Client: The target is Ribonuclease P protein component 2, with this sequence: MREKRRYLLFEAICDGEVGKHELQNAIWDSIYSLYGDTGASESRLWLVNYDSGIGIGVLRCAHRTVEKVRAALACIHSVDGVRTAIRVIRVSGTLKGAGARTRMKAGALKR

The starting minibinder is: HLELNLSDGGLVIVDIFPDGDKLRGDAILRDKNGNVTRRTATADSDHFLRAIVQLFSDLDISADDMVKLDEGIEDQYLAVIAAINQ

A model of the two together, with the target as the first chain:
Amino acid sequence: MREKRRYLLFEAICDGEVGKHELQNAIWDSIYSLYGDTGASESRLWLVNYDSGIGIGVLRCAHRTVEKVRAALACIHSVDGVRTAIRVIRVSGTLKGAGARTRMKAGALKR
Amino acid sequence: HLELNLSDGGLVIVDIFPDGDKLRGDAILRDKNGNVTRRTATADSDHFLRAIVQLFSDLDISADDMVKLDEGIEDQYLAVIAAINQ
Repeated sequence: MREKRRYLLFEAICDGEVGKHELQNAIWDSIYSLYGDTGASESRLWLVNYDSGIGIGVLRCAHRTVEKVRAALACIHSVDGVRTAIRVIRVSGTLKGAGARTRMKAGALKR
Repeated sequence: HLELNLSDGGLVIVDIFPDGDKLRGDAILRDKNGNVTRRTATADSDHFLRAIVQLFSDLDISADDMVKLDEGIEDQYLAVIAAINQ
């Protein structure tokens, strides 16, 4: 039976090139490390998209695991040796509400 | 069996089934240009969702299509688990 989902809009601040595959692996590794096999499996993590050029992505998880996932993201300090910090910008029950097509550069241009 | 027609014209086919003590997922990916790729994931039940999700980590498809793919995979996974437990 499917659980409700949550979408986390995030920024990955990286000192070098980090790809979607490597980032997804690092997120899975972090949640396994913190919450074990069962906790990681129940999170239903899926990196929906990630633009490595601007460091913006959308991560999907089960609604009950949002706080665990936020903690796992906060514990990431490197991805494949590249220094990386992840900042959650928004959490929404819908992909549209998370702003999957919203651009951080558009927000920066408001200055 | 999941058969998902992508909004860009591509196709994803996913079949999940038991393989001994493990679960196996076979994926056929056809991109919008007609290029076909075959991928396989095998893992115990506790690690299977990570393994199957990673087969699609490099897909360049819409976020809406990615959500449909996830929902179809989860439905198939739950059906297989239910069939095993009878």

Consultant: Every binding outcome here rests on predicted structures, so structures and outcomes alike are computed, not measured.

Client: What is the net effect on binding of changing the binder's arginine 50 to proline?

Consultant: A predicted net loss. Arg50, in the first helix, hydrogen-bonds to the target's Asn25, forms a salt bridge with Asp29 and lies against Trp28 and Tyr32. The proline design cannot be placed reliably on the target. Proline lacks arginine's reach and polar groups and tends to disrupt helices, so either could be responsible.

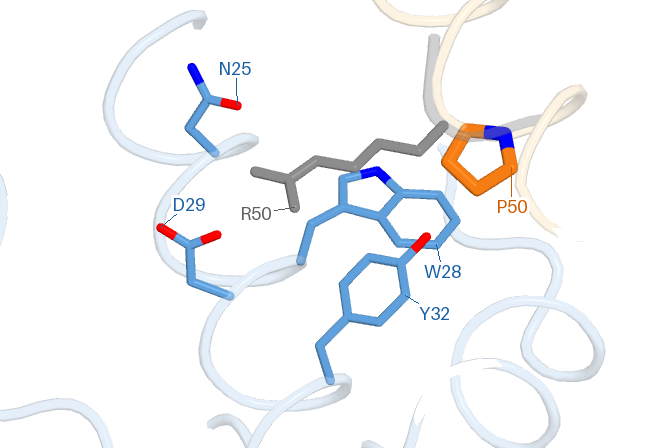
Arginine 50 to proline, overlaid on the parent's pose, with the old side chain gray, the new one orange and target residues Asn25, Trp28, Asp29 and Tyr32 blue. Here and below, any dashes link polar atoms that lie close in one sampled model; the text counts only contacts that most of the models share.

Client: What is the expected outcome of histidine 47 to asparagine?

Consultant: Probably diminished binding. From a binder loop, His47 rests on the target's Tyr32 and hydrogen-bonds to its Asp37. No dependable pose emerges with asparagine. It can also form hydrogen bonds, so I infer that the ring's shape or reach matters.

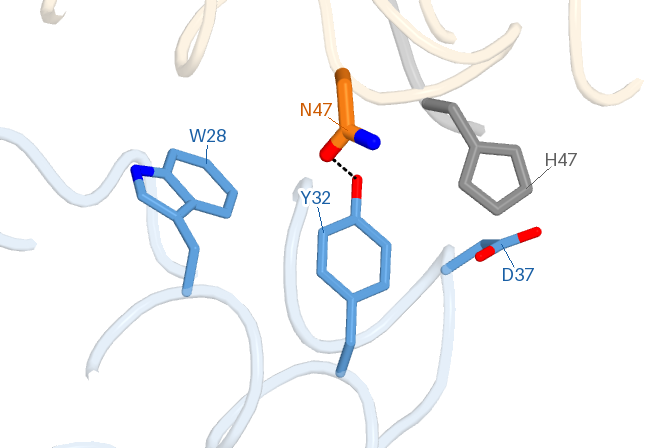
Histidine 47 to asparagine, with target residues Trp28, Tyr32 and Asp37.

Client: Would changing arginine 50 to glutamine improve our hit?

Consultant: No, it's predicted to be a lateral move, so the starting design remains the parent. Gln50 keeps contact with the target's Trp28 and hydrogen-bonds to the backbone of its Leu45. The binder shifts, and its Gln54 loses a hydrogen bond to target Asn25. The new backbone bond may help offset the loss of arginine's polar contacts.

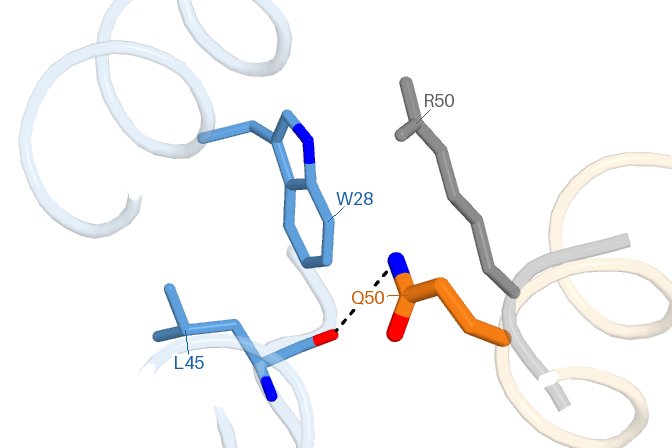
Arginine 50 to glutamine, with the parent overlaid on the new pose beside target residues Trp28 and Leu45.

Client: What is the net effect of valine 53 to glutamine?

Consultant: A large predicted gain in binding, and this design becomes the parent. Val53, in the first helix, touches only the target's Trp46. Gln53 keeps that contact, lies against target Trp28, and hydrogen-bonds to both Trp28 and the Leu45 backbone. Glutamine seems to suit this spot because its longer stem can rest on the rings while its amide reaches polar partners.

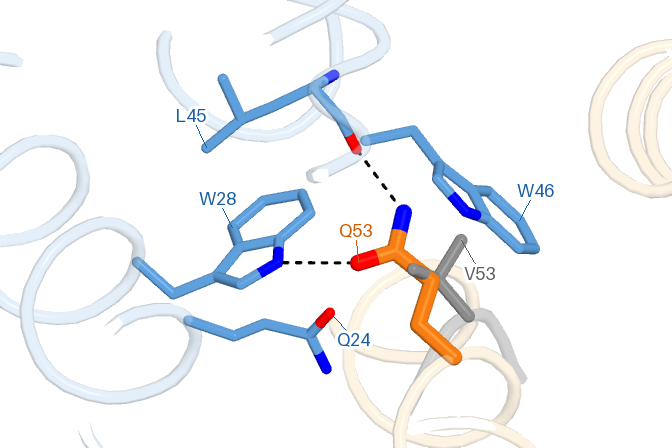
Valine 53 to glutamine, with target residues Gln24, Trp28, Leu45 and Trp46.

Client: On that parent, what should I expect from aspartate 46 to leucine?

Consultant: Probably unchanged binding, so Asp46 stays. This binder loop residue sits near the target's Asp37, another negative charge. Leucine removes that pairing and touches target Asp37 and Ser41. Both versions hydrogen-bond through their backbone to target Tyr32, which may be why the side chain matters little.

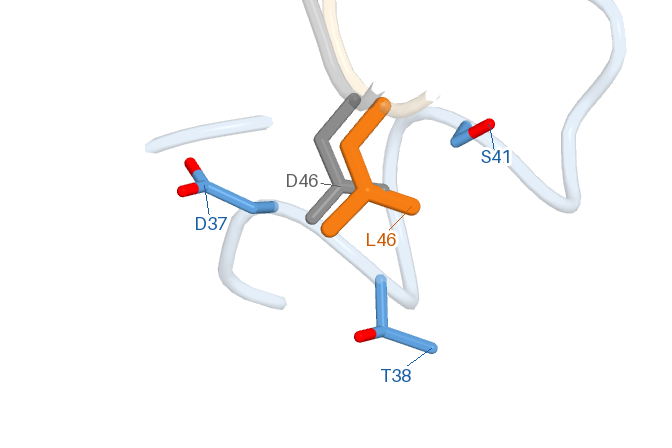
Aspartate 46 to leucine, with target residues Asp37, Thr38 and Ser41.

Client: Would swapping the parent for the arginine 50 to leucine design be an improvement?

Consultant: No, the prediction is a setback. Leu50 lies against the target's Trp28 and Tyr32 but cannot reproduce arginine's hydrogen bonds to Asn25 or its salt bridge with Asp29. The binder's Asp46 also loses its backbone bond to target Tyr32. Nonpolar contact apparently does not repay those losses.

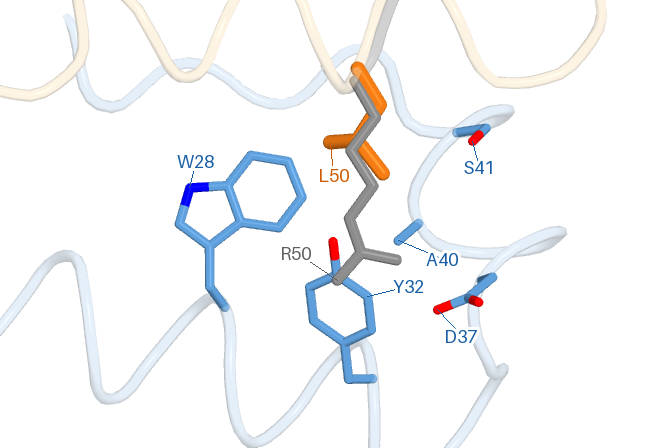
Arginine 50 to leucine, with the parent overlaid on the new pose near target residues Trp28, Tyr32 and Asp37.

Client: And the net effect of arginine 50 to phenylalanine?

Consultant: A net loss in modelled binding, so Arg50 stays. The ring rests against the target's Asn25 and Trp28 without arginine's polar bonds, and binder Gln53 loses its hydrogen bond to Trp28. Since glutamine holds level on the earlier parent while proline, leucine and phenylalanine fall behind, position 50 seems to need a side chain that can hydrogen-bond.

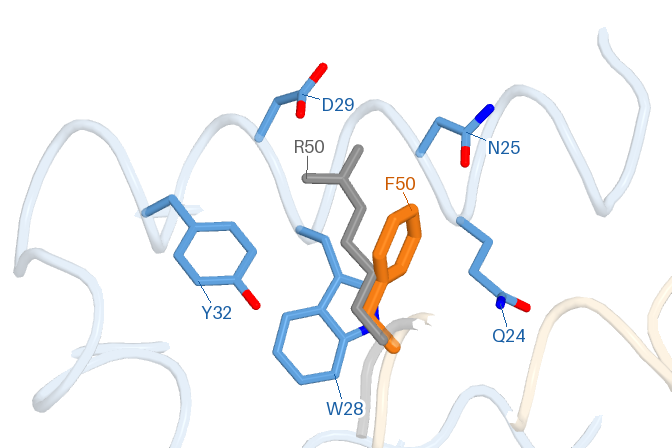
Arginine 50 to phenylalanine, with target residues Asn25, Trp28, Asp29 and Tyr32.

Client: What is the expected outcome of isoleucine 73 to asparagine?

Consultant: Probably much weaker binding. Ile73, in the second helix, is one of several binder residues gathered around the target's Trp46. The asparagine design has no trustworthy pose, so its contacts are unknown. A small polar amide is plausibly a poor substitute for hydrocarbon against that broad ring, and it also favors helices less.

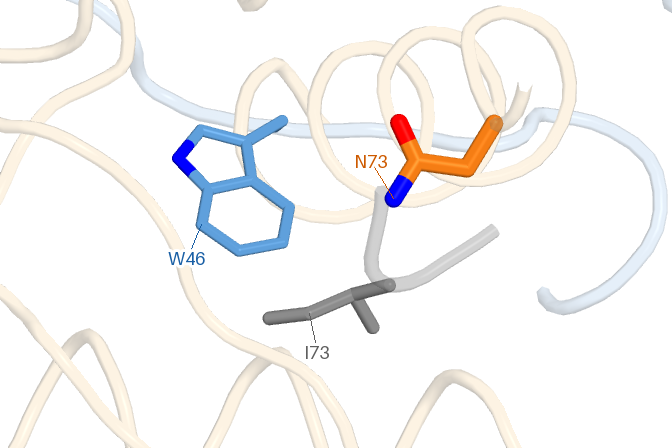
Isoleucine 73 to asparagine, overlaid on the parent's pose beside target Trp46.

Client: Would alanine 63 to leucine give us a better binder?

Consultant: No, predicted binding is about level, and Ala63 stays. From the second helix, alanine touches the target's Asn49 and Leu95, and leucine extends that to Ala100 and Arg101. Meanwhile binder Val67 trades contact with target Val48 and Arg60 for Leu95. There appears to be room for more bulk, but no net reward.

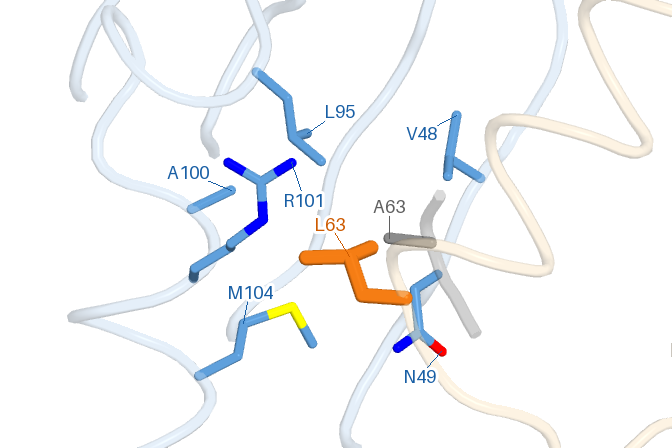
Alanine 63 to leucine, with target residues Asn49, Leu95, Ala100 and Arg101.

Client: What does alanine 63 to glutamate do to binding overall?

Consultant: It brings a large predicted loss. Glu63 keeps alanine's contacts and adds a hydrogen bond to the target's Asn49. Elsewhere, though, binder Ser57 loses its hydrogen bond to target His21, and binder Asp70 its salt bridge to target Arg5. As leucine is tolerated, the likelier problem is charge rather than size: a carboxylate beside the target's Leu95 may shed water at a cost that one hydrogen bond cannot cover.

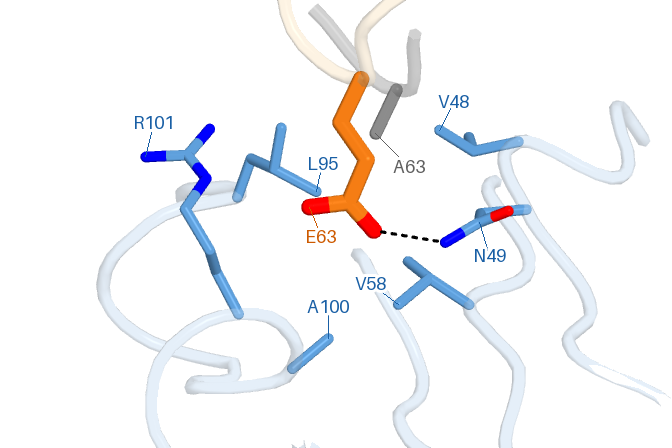
Alanine 63 to glutamate, with target residues Val48, Asn49, Leu95 and Arg101.

Client: What should I expect from leucine 69 to tyrosine?

Consultant: Probably a steep drop in binding. Leu69, in the second helix, sits against the target's Trp46, and with tyrosine the binder's placement becomes uncertain. The larger, rigid ring and its hydroxyl may not fit where leucine does, though there are no reliable new contacts to confirm that.

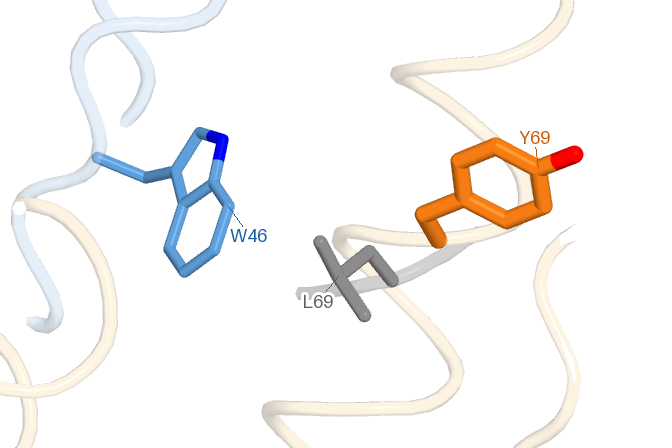
Leucine 69 to tyrosine, with target Trp46.

Client: Would replacing the parent with the glutamate 71 to aspartate design improve our hit?

Consultant: Yes, a predicted improvement, and it becomes the parent. At this second-helix position, both acids form salt bridges with the target's Arg2 and Arg60, so the local contacts don't explain the gain. Binder Phe56 now meets target Trp46, and binder Val67 meets target Tyr7, so perhaps the shorter side chain lets other parts settle closer.

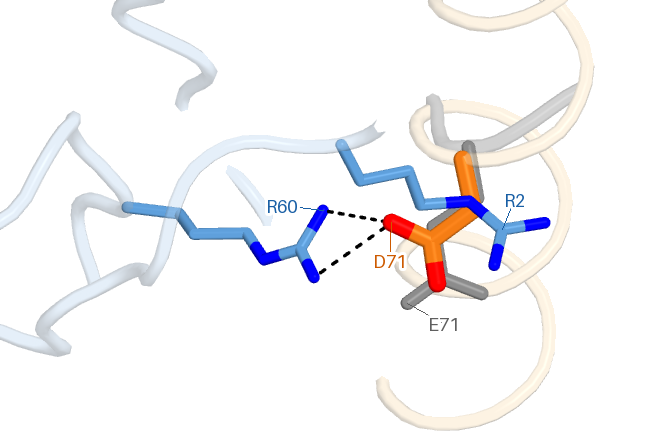
Glutamate 71 to aspartate, with target residues Arg2 and Arg60.

Client: With Gln53 and Asp71 in place, what is the net effect of aspartate 70 to alanine?

Consultant: A computed net gain, and the change is carried forward. Asp70, in the second helix, forms salt bridges with the target's Arg5 and Arg60 while lying against its Trp46. Alanine keeps only the ring contact. However, binder Glu74 picks up Arg60, and binder Tyr77 hydrogen-bonds to target Ser41. A small, nonpolar, helix-favoring residue may suit the tryptophan better, while a neighboring acid serves the arginines.

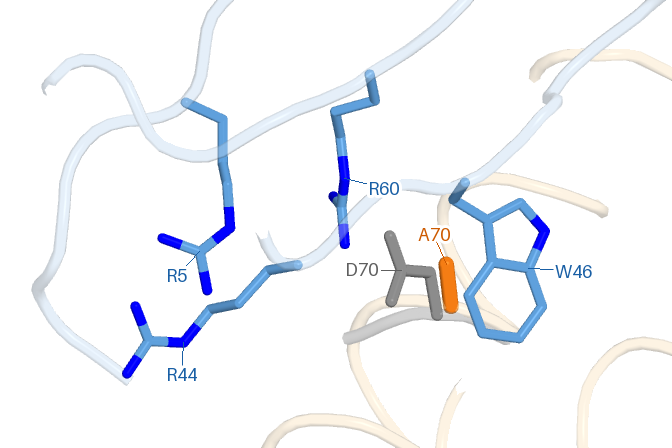
Aspartate 70 to alanine, with target residues Arg5, Arg44, Trp46 and Arg60.

Client: What is the expected outcome of leucine 49 to serine?

Consultant: Probably unchanged binding, so Leu49 stays. From the first helix it touches the target's Trp28 and Arg44, whereas serine reaches only Trp28. Binder Gln53 also loses its contacts with Trp28 at no evident cost. The contacts don't explain that tolerance, but it cautions against crediting Gln53's benefit to that ring alone.

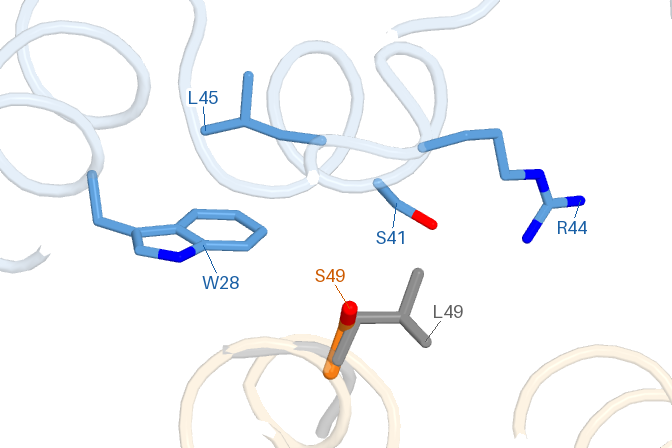
Leucine 49 to serine, with target residues Trp28, Ser41, Arg44 and Leu45.

Client: Would leucine 78 to aspartate improve on the parent?

Consultant: Yes, binding is predicted to improve, and this design takes over as parent. Leu78, in the second helix, only grazes the target's Arg44, whereas Asp78 forms a salt bridge with it. Binder Tyr77 also comes to rest on that arginine, and binder Glu74 gains a hydrogen bond to target Trp46. The likely benefit is that an underused nonpolar residue gives way to a complementary charge.

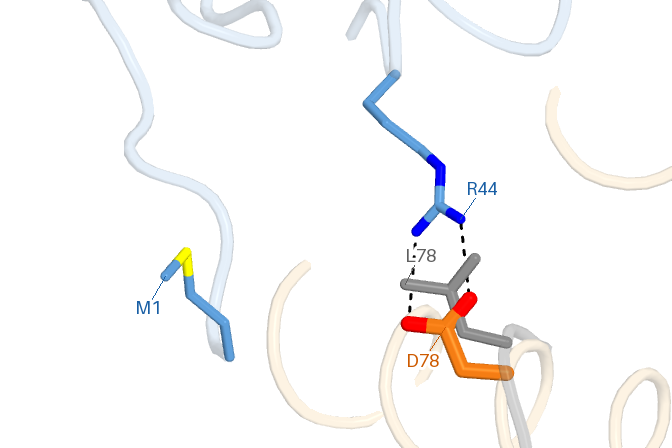
Leucine 78 to aspartate, with target residues Met1 and Arg44.

Client: What is the net effect of aspartate 64 to isoleucine?

Consultant: No net effect is predicted, so Asp64 stays. It forms a salt bridge from the second helix to the target's Arg101, while isoleucine merely brushes target Leu95. That bridge apparently adds little, as is common when water competes for the charges.

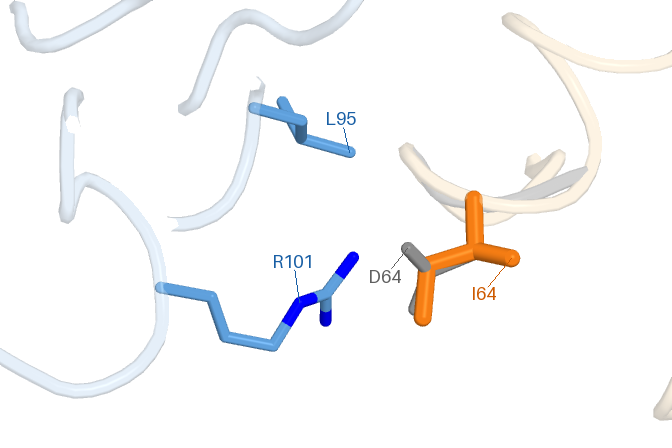
Aspartate 64 to isoleucine, with target residues Leu95 and Arg101.

Client: Which design ranks best overall?

Consultant: The one combining valine 53 to glutamine, aspartate 70 to alanine, glutamate 71 to aspartate and leucine 78 to aspartate. Its predicted binding is far better than the starting design's, and its interface is modelled with confidence.

Its sequence is: HLELNLSDGGLVIVDIFPDGDKLRGDAILRDKNGNVTRRTATADSDHFLRAIQQLFSDLDISADDMVKLADGIEDQYDAVIAAINQ

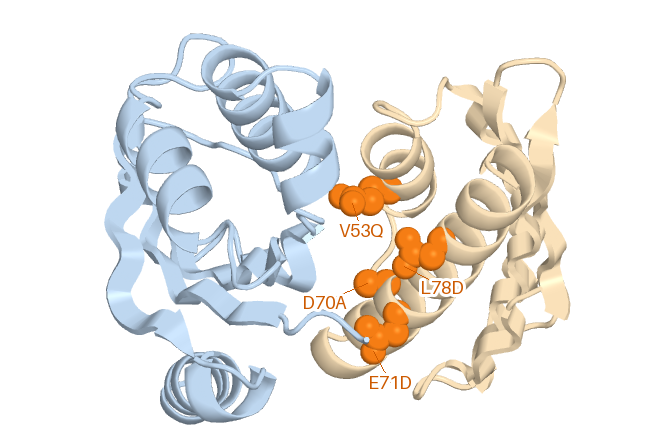
The whole final complex, with the target pale blue, the binder pale orange and the side chains that differ from the start as orange spheres.

Client: So what does this target want from a binder?

Consultant: The predictions favor a largely nonpolar surround for the target's Trp46, supplied by binder Met66, Ala70 and Ile73, with leucine kept at 69. They also favor side chains that combine ring contact with hydrogen bonding: Gln53 against the target's Trp28, Trp46 and Leu45 backbone, Arg50 against its Asn25, Trp28 and Asp29, and His47 against its Tyr32 and Asp37.

Acids at binder positions 71, 74 and 78 complement the target's Arg5, Arg44 and Arg60, with aspartate preferred to glutamate at 71. Placement seems to matter, since alanine outranks a salt-bridging acid at 70. Binder positions 46, 49 and 64 tolerate the changes tried.

The predictions argue against proline or purely nonpolar side chains at 50 and asparagine at 47, and most strongly against glutamate at 63, tyrosine at 69 and asparagine at 73.